# Redesigning a minibinder for an Agaricales transglutaminase-like domain-containing protein

Target sequence: MIKSTSTPPVSGRRLPPKPTRLPTPPPEPEPVYEEPEQASETSTLSCIKCYDFSSVDNHAAQFPRHTIVSLDQLSYDLTSPWETETEKFRAIFTWLHHNIAYDADAFFCGNVQASTPEATLESGLAVCDGYAGLFTSLAERSGLQAMKVTGHGKGFGYIPTEAGGLVPQYQGNHAWNCALMDGEWRLVDSCWGAGAVSSSGFSKLFKPTWFTFTNAEFGKRHYPEDPAYQLISDEDGGPVSWEDYILEPEGPLLFNDFYDHDFSPQFVQPSTKYLQSGTWVSFHLFKLCEHISTAEADNYVHVISLPDGSRTPLTLNDSGGWSATVYVPAGEGEVSLFYITKIGDKDAKGLTVRDYNASVGRKAMYFGGLCRWTVV

Starting binder: MKLKVVVDVDSGGFYLSKLYEFTEDLTEEEIKEVIEEFEEIAEKYGNFRITFEIIKNGRKILEITEIR

Predicted starting complex, target first:
């Protein structure tokens, strides 16, 4: 019988007890202080975008706040099973989601006080600063490197600046982290990862994109007071100015299925909410990374739906995404990107554009929404 | 008769859109069943907008929008 279950924890596994004796190490390299410090790229996950964190996340859920005796012990318990720094940081990120709630009352009443990591653990309440502080404390207790970053975030109550409007003066309103994960400094927002604030308070909603976003993606919604903490590589366009950040147009409305189907909010095109009517528009849809299958058998037919209800299917292009160029008629309205969930009584996963075209006007169809633009 | 149903949900940061389109003749009972199905989906989420369009011979004969 084939045993492929991951049901046992890494049980019988070698999570070291608090060691009373070190194992015999492999031969240490002779210290050569003229050699560069080794950043080990080979210890990284193959791809953070598509890596399955479920084992890490399930482990992090096993430590309810009320059972915690110390931050040192919590940090050890969260991180010690994992070999990579990325997994260790993920455990901390996920634990915060489960165990800390946003202090919406303090936020709305303007009664926000700085809190220590110990105070945050005890109360289970924090604003962004407390999340970032506790994240840093737990990381440092495990020998990881993390820092709190303060700046501007496009969070609750944010109103985009209109095109052609005056550039608002920089004003800090948020805090998050940067963390050294397996040789790479990455930006992380454990506060926005834990849930969302609305006029009705805090809703706990796990948003792991605030862990897996590239620094460039993260920088669409975060601007650090010290621009050195943007950490955007030259290949991703490098750091941006306050003006470019705050004046960047808002993107299309992304539905939950957009994320559930592993589509890239960074590379969806058009990247702006408003489409000019009476023009040809090129639409592009990409997966989060190259490791996610674009095979027909694993995917759906995707269609652009115009305000008059006419639809144009996207086709797979040479870049590994789906695209179509569509004339958007004059007049106001909405353009939606849908995927076909069913045709007739048949599940549509794996069906082709040819199957769709043969069914139009002949069979009932069900659609799920991916994203939506506004036509002006 | 063709039936189009669009349900848009915006509930606590949860955004959903669903569309259903028949392209063949439906009986009144079949239309009723689809409407009830979509209303049940929408009620699960709370805040919603549902649009029903009934189209006969390429012409919209009825459009109903419910907002809650």
């Amino acid at each position: 019988m084939i045993k492929s279950t991951s049901t046992p924890p890494v049980s019988g596994r070698r999570l070291p007890p608090k060691p009373t004796r070190l194992p015999t190490p492999p031969p240490e390299p002779e210290p050569v202080y003229e050699e560069p410090e080794q950043a080990s790229e080979t210890s990284t996950l193959s791809c953070i975008k598509c890596y399955d964190f479920s084992s890490v996340d399930n482990h992090a859920a096993q430590f309810p706040r009320h059972t915690i005796v110390s931050l040192d012990q919590l940090s050890y318990d969260l991180t010690s099973p994992w070999e990579t720094e990325t997994e260790k940081f993920r455990a901390i990120f996920t634990w915060l989601h489960h165990n800390i709630a946003y202090d919406a009352d303090a936020f709305f009443c303007g009664n926000v006080q700085a809190s220590t990591p110990e105070a945050t653990l005890e109360s289970g309440l924090a604003v962004c600063d407390g999340y970032a502080g506790l994240f840093t404390s737990l990381a440092e207790r495990s020998g990881l490197q993390a820092m709190k970053v303060t700046g501007h975030g496009k969070g609750f109550g944010y109103i985009p600046t209109e095109a052609g409007g005056l550039v608002p003066q920089y004003q800090g309103n948020h805090a998050w982290n940067c963390a050294l994960m397996d040789g790479e400094w990455r930006l992380v927002d454990s506060c926005w990862g834990a849930g969302a604030v609305s006029s009705s308070g805090f809703s706990k909603l796990f948003k792991p994109t605030w862990f897996t976003f590239t620094n460039a993606e993260f920088g669409k919604r975060h601007y650090p007071e010290d621009p050195a903490y943007q950490l955007i590589s030259d290949e991703d366009g490098g750091p941006v100015s306050w003006e470019d950040y705050i004046l960047e147009p808002e993107g299309p409305l992304l539905f939950n299925d957009f994320y559930d189907h592993d589509f890239s909010p960074q590379f969806v095109q058009p990247s702006t909410k408003y489409l000019q009517s009476g023009t040809w528009v090129s639409f592009h849809l990409f997966k989060l990374c190259e490791h996610i299958s674009t095979a027909e058998a694993d995917n759906y037919v995707h269609v652009i739906s115009l305000p008059d209800g006419s639809r144009t299917p996207l086709t797979l292009n040479d870049s590994g995404g789906w695209s179509a160029t569509v004339y958007v008629p004059a007049g106001e309205g909405e353009v939606s990107l849908f995927y076909i969930t069913k045709i007739g009584d048949k599940d549509a996963k794996g069906l082709t554009v040819r199957d769709y075209n043969a069914s139009v006007g002949r069979k009932a169809m069900y659609f799920g929404g991916l994203c939506r633009w506004t036509v002006v | 008769m063709k039936l189009k149903v669009v349900v848009d949900v915006d509930s606590g940061g949860f955004y959903l859109s669903k569309l259903y389109e028949f392209t063949e003749d439906l009986t009144e009972e079949e239309i009723k069943e689809v409407i009830e199905e979509f209303e049940e989906i929408a009620e699960k989420y709370g805040n919603f907008r549902i649009t029903f369009e009934i189209i006969k011979n390429g012409r919209k004969i009825l459009e109903i929008t419910e907002i809650r």

Every structure and outcome here is computed rather than measured, so effects on binding are at best informed guesses.

## 1. S11→D, Y15→F, K18→R and F22→V

Q: What happens when four positions on the binder's first two strands change together? S11 has no steady contact and K18 only grazes the target's F367. Y15 rests against the target's L253 and F255 and hydrogen-bonds to N256, while F22 meets A364.

A: The calculation strongly favors this mutant, which becomes the best design so far. R18 forms a salt bridge with the target's D257 and lies against G368. F15 and V22 keep their predecessors' contacts, D11 brushes the target's S200, and the binder's Y20 now reaches A364. The salt bridge is a plausible contributor, but no substitution can be credited alone.

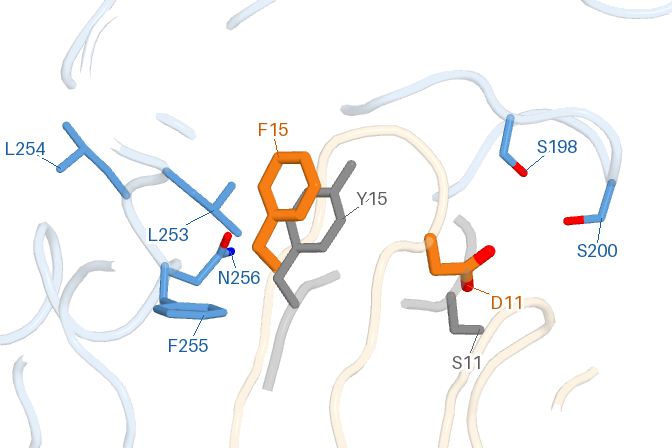
Y15→F and S11→D near the target's S200, L253, F255 and N256, with old side chains in gray, new ones in orange and target residues in blue. Each close-up shows one of several predicted models, with close polar atoms joined by dashes; the text counts only contacts that most of the models share.

## 2. E37→Q

Q: E37, on the binder's helix, leans against the target's Y366 and hydrogen-bonds to it. Can neutral glutamine do the same job?

A: The swap is disfavored by the calculation, so E37 stays. Q37 makes no lasting contact with the target. A charged carboxylate accepts hydrogen bonds more strongly than an amide, which may be why glutamate holds the tyrosine better.

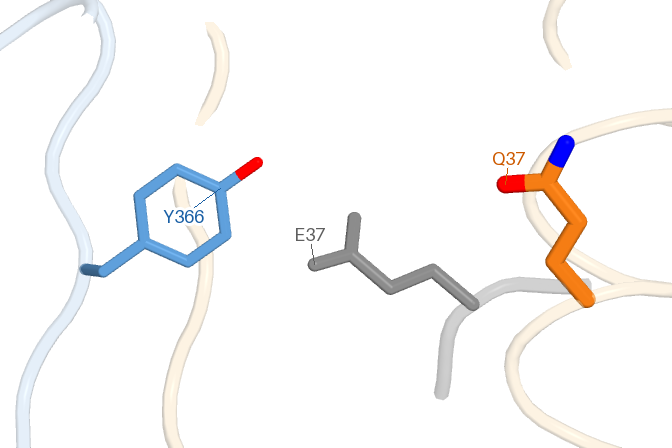
E37→Q beside the target's Y366.

## 3. E24→I

Q: The binder's E24 lies in the loop after its second strand, just skimming the target's R362. How does a branched hydrophobic residue fare there?

A: It is strongly disfavored by the calculation and is dropped. I24 settles against R362, while farther away the binder's F15 loses a backbone hydrogen bond to the target's N256. Glutamate may suit an exposed loop near an arginine better, though the local contacts do not explain the distant loss.

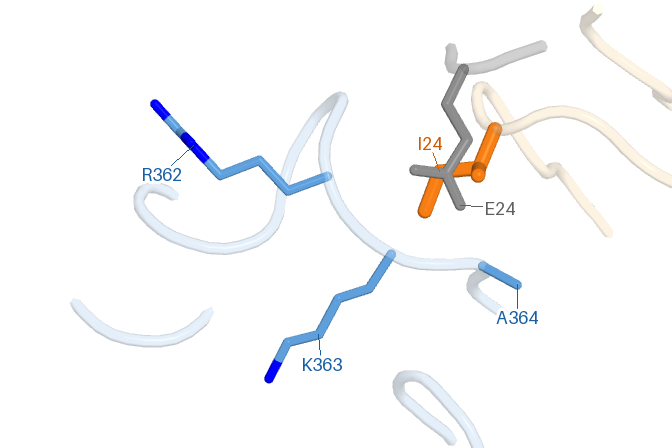
E24→I with the target's R362, K363 and A364.

## 4. G12→I, S17→R, Y20→F and R49→A

Q: The binder's loop residue G12 grazes the target's A196, V197 and S198, and R49, on the third strand, has no steady partner. On the second strand, Y20 covers the target's A364 and Y366, while S17 touches F255, pairs backbones with G369 and hydrogen-bonds to R372. What does replacing all four do?

A: The calculation strongly disfavors the set, and none of it is kept. R17 gains a salt bridge to the target's E334, a hydrogen bond to S336 and contact with F338, but its positive charge now sits near R372, where serine made a hydrogen bond. I12 meets the target's S198, F20 keeps tyrosine's contacts and A49 stays unengaged. Repulsion or the loss of a flexible glycine could be responsible; this mutant cannot separate them.

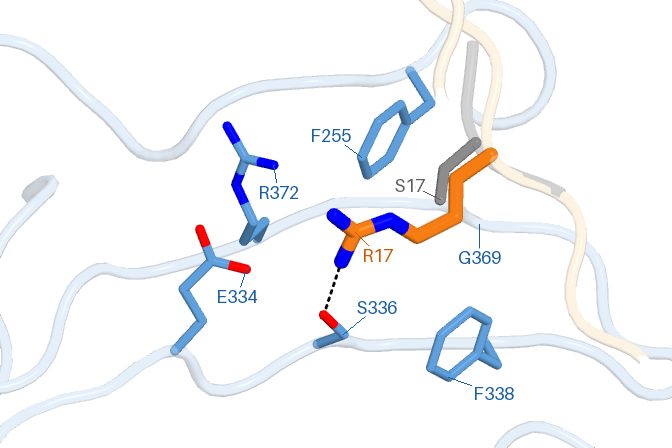
S17→R among the target's F255, E334, S336, F338, G369 and R372.

## 5. D8→Y

Q: D8, on the binder's first strand, forms a salt bridge with the target's R372. What if an aromatic ring takes its place?

A: Tyrosine is strongly disfavored by the calculation, and D8 remains. Y8 only brushes the target's E334 and R372, and the binder shifts. Its S17 loses the hydrogen bond to R372, and its F38 leaves the target's Y366. The salt bridge probably helps position the whole binder.

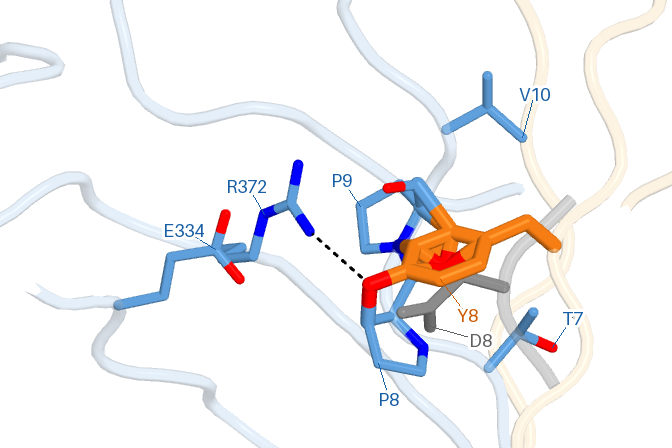
D8→Y with the target's E334, R372 and T7 through V10.

## 6. Y20→Q

Q: The binder's Y20 lies across the target's A364 and Y366. How does a slimmer polar side chain compare?

A: The calculation strongly disfavors glutamine, so Y20 is retained. Q20 still touches Y366 and adds a hydrogen bond to it, but no longer reaches A364. The binder's F38 also loses Y366. The ring likely supports an aromatic cluster worth more than the new hydrogen bond.

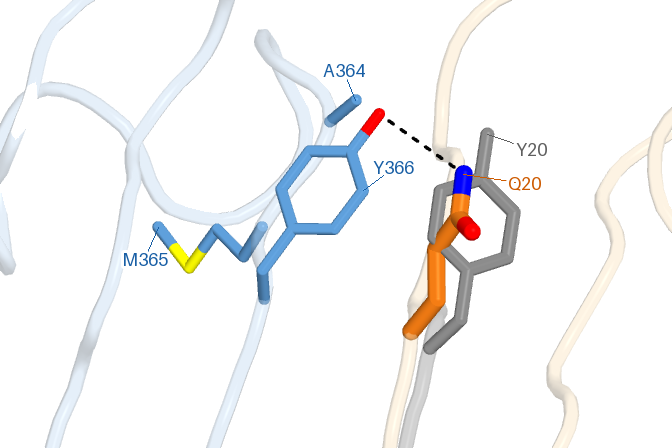
Y20→Q next to the target's A364, M365 and Y366.

## 7. F14→Y

Q: F14, early in the binder's second strand, nestles against the target's L205 and N256. What does adding a hydroxyl do?

A: This substitution is favored by the calculation and joins the best design so far. Y14 touches the same residues, so the contacts do not explain the gain. A more polar ring tip may simply suit a partly exposed site.

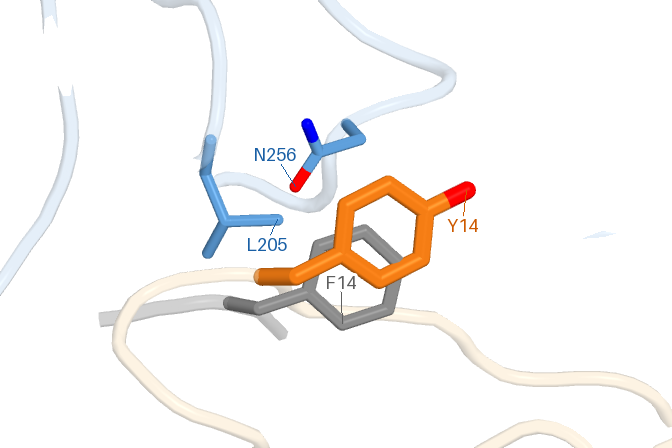
F14→Y with the target's L205 and N256.

## 8. L16→P, S17→D, L19→W and E21→K

Q: Along the binder's second strand, L16 skims the target's F255 and D257, and S17 engages F255, G369 and R372. L19 sits against the target's F338 and F367, pairing backbones with the latter, while E21 pairs with M365 and forms a salt bridge with R311. How do four changes here play out?

A: Together they are strongly disfavored by the calculation and are discarded. The binder adopts a different pose, without the backbone bonds to the target's M365, F367 and G369. D17 and K21 form salt bridges with the target's K207 and D257, respectively, while D17 and W19 meet N256 and P16 grazes that area. Proline tends to disrupt strands, and lysine would repel R311 in the old pose, but the blame cannot be apportioned.

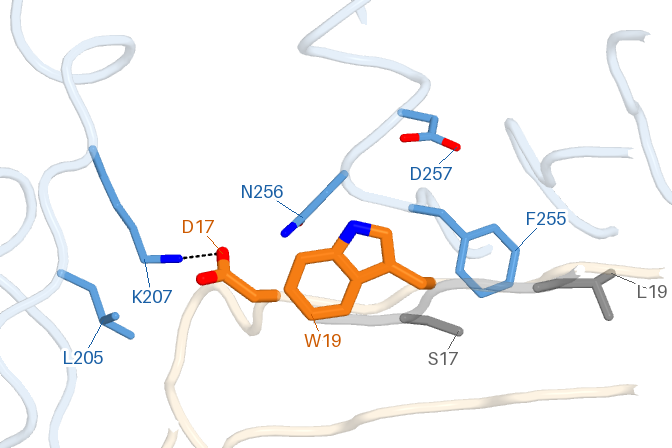
S17→D and L19→W near the target's K207, F255, N256 and D257, with the old binder laid onto the new pose.

## 9. E21→S

Q: What about changing only the binder's E21, which bridges to the target's R311 and bonds to the backbone of M365, to a small polar residue?

A: The calculation strongly disfavors serine, and E21 stays. The mutant cannot be placed on the target with confidence. Serine could in principle make the backbone bond, so the missing salt bridge is the likelier cause.

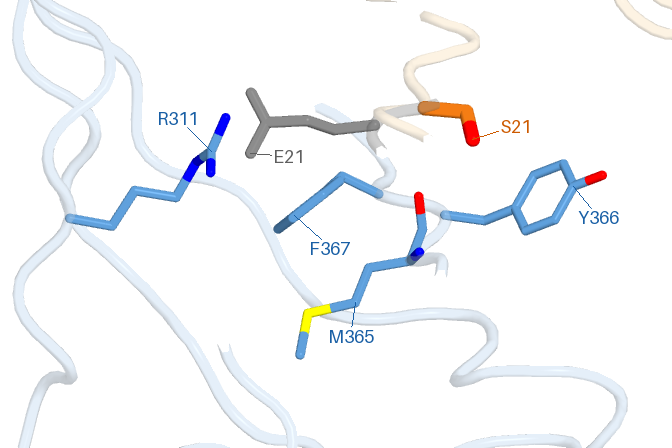
E21→S laid onto the earlier design's pose, near the target's R311 and M365.

## 10. E21→I

Q: Isoleucine generally suits strands. Can it stand in for the binder's E21 opposite the target's R311 and M365?

A: Isoleucine is also strongly disfavored by the calculation and is set aside. Again, no reliable pose emerges. Both replacements lack a negative charge, suggesting that pairing with R311 matters more than strand preference.

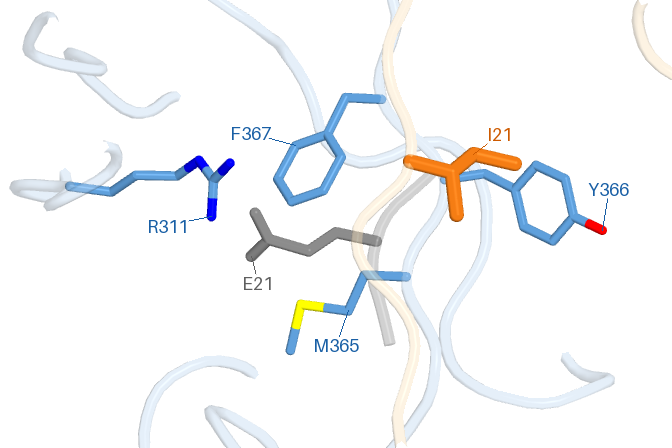
E21→I laid onto the earlier design's pose, near the target's R311 and M365.

## 11. L19→W

Q: The binder's L19 meets the rings of the target's F338 and F367. How does tryptophan fare on its own?

A: The calculation strongly disfavors it, leaving L19 in place. W19 keeps both ring contacts and the backbone bond to F367, and also reaches the target's S305. No lost contact explains the result, though the larger side chain may fit awkwardly.

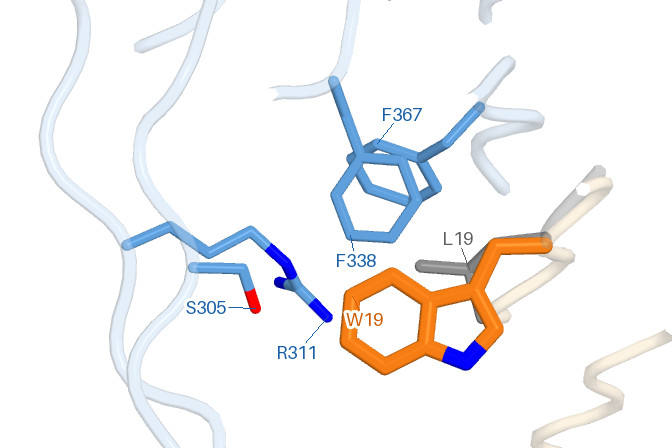
L19→W among the target's S305, R311, F338 and F367.

## 12. T23→E

Q: T23 ends the binder's second strand, in glancing contact with the target's G361. What does a negative charge do here?

A: Glutamate is favored by the calculation and is carried into the best design so far. E23 also only grazes G361, so the contacts offer no explanation. A loose attraction to the target's R362 and K363 is possible, but no salt bridge appears.

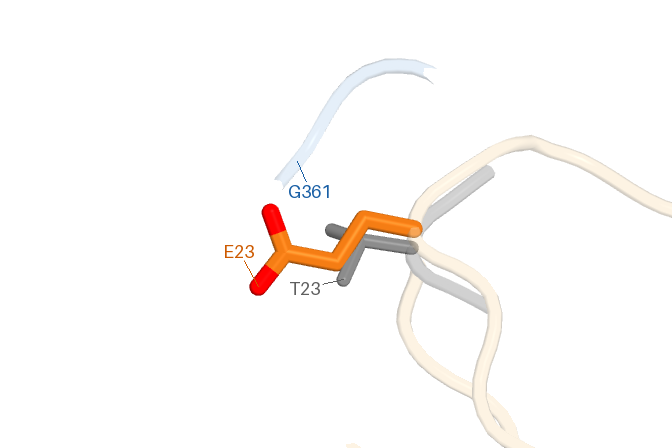
T23→E beside the target's G361.

## 13. E24→M

Q: In the best design so far, the loop residue E24 has no steady contact with the target. What happens with flexible methionine?

A: This mutant is disfavored by the calculation, so E24 is kept. M24 finds no steady partner either. As with isoleucine, trading a charge for a hydrophobic side chain may be a poor match for an exposed loop.

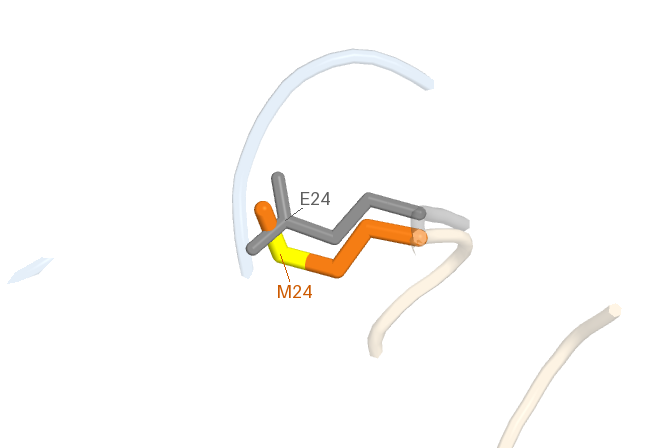
E24→M, with no target residue close enough to be drawn.

## 14. F15→N, R18→Y, L19→F and V22→D

Q: The binder's F15 contacts the target's L253, F255 and N256, and R18 bridges to D257 while touching G368. L19 meets the target's F338 and F367, and V22 meets A364. What follows from exchanging all four?

A: The calculation strongly disfavors the combination, and it is not adopted. N15 loses the target's L253 and Y18 loses the salt bridge, while F19 and D22 keep the earlier contacts. The binder's L16 gains the target's N256 as Y14 loses it. Reduced hydrophobic contact and the missing charge pair are plausible causes, though neither is isolated.

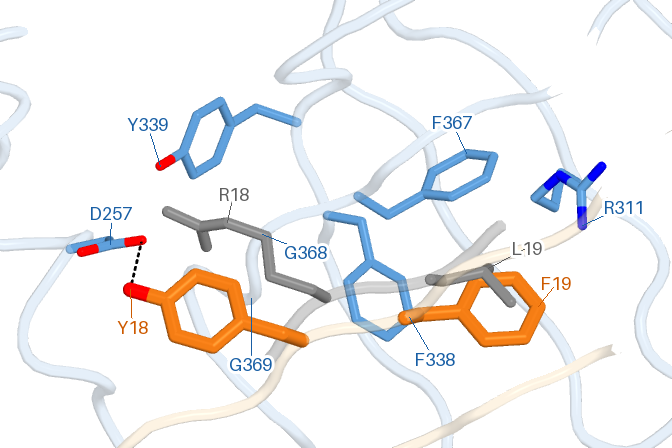
L19→F and R18→Y with the target's D257, F338, F367 and G368.

## What this target wants

The best design overall is mutant 12, carrying S11→D, F14→Y, Y15→F, K18→R, F22→V and T23→E. The calculation strongly favors it over the start, and its predicted interface is confident.

Final binder: MKLKVVVDVDDGGYFLSRLYEVEEDLTEEEIKEVIEEFEEIAEKYGNFRITFEIIKNGRKILEITEIR

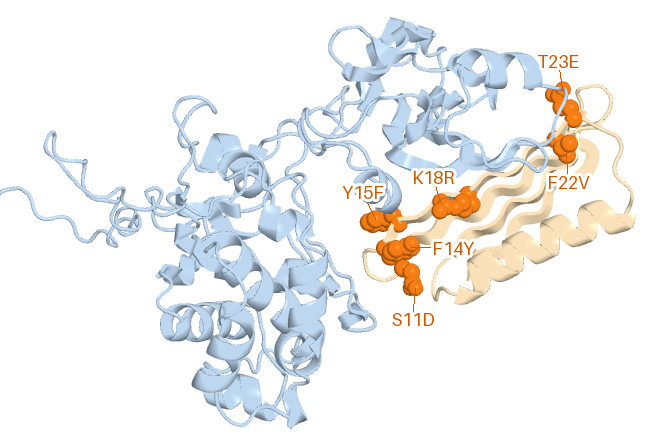
The final complex, with the target in pale blue, the binder in pale orange and side chains that differ from the start as orange spheres.

The predictions favor a binder whose second strand pairs with the target's backbone, joining binder positions 15, 17, 19 and 21 to N256, G369, F367 and M365, respectively. They favor acidic side chains at binder positions 8 and 21, facing the target's R372 and R311, and at 37, facing Y366. They also prefer tyrosine at 14 and 20, leucine at 19 and glutamate at 23 and 24. The binder's F15, small polar S17 and R18, opposite the target's D257, belong to the favored pattern too, though they were only changed in groups.

The predictions argue against removing those acidic anchors, putting tryptophan at 19, giving up the ring at 20 or making 24 hydrophobic. More tentatively, they discourage proline in the pairing strand and a positive charge at 17, next to the target's R372.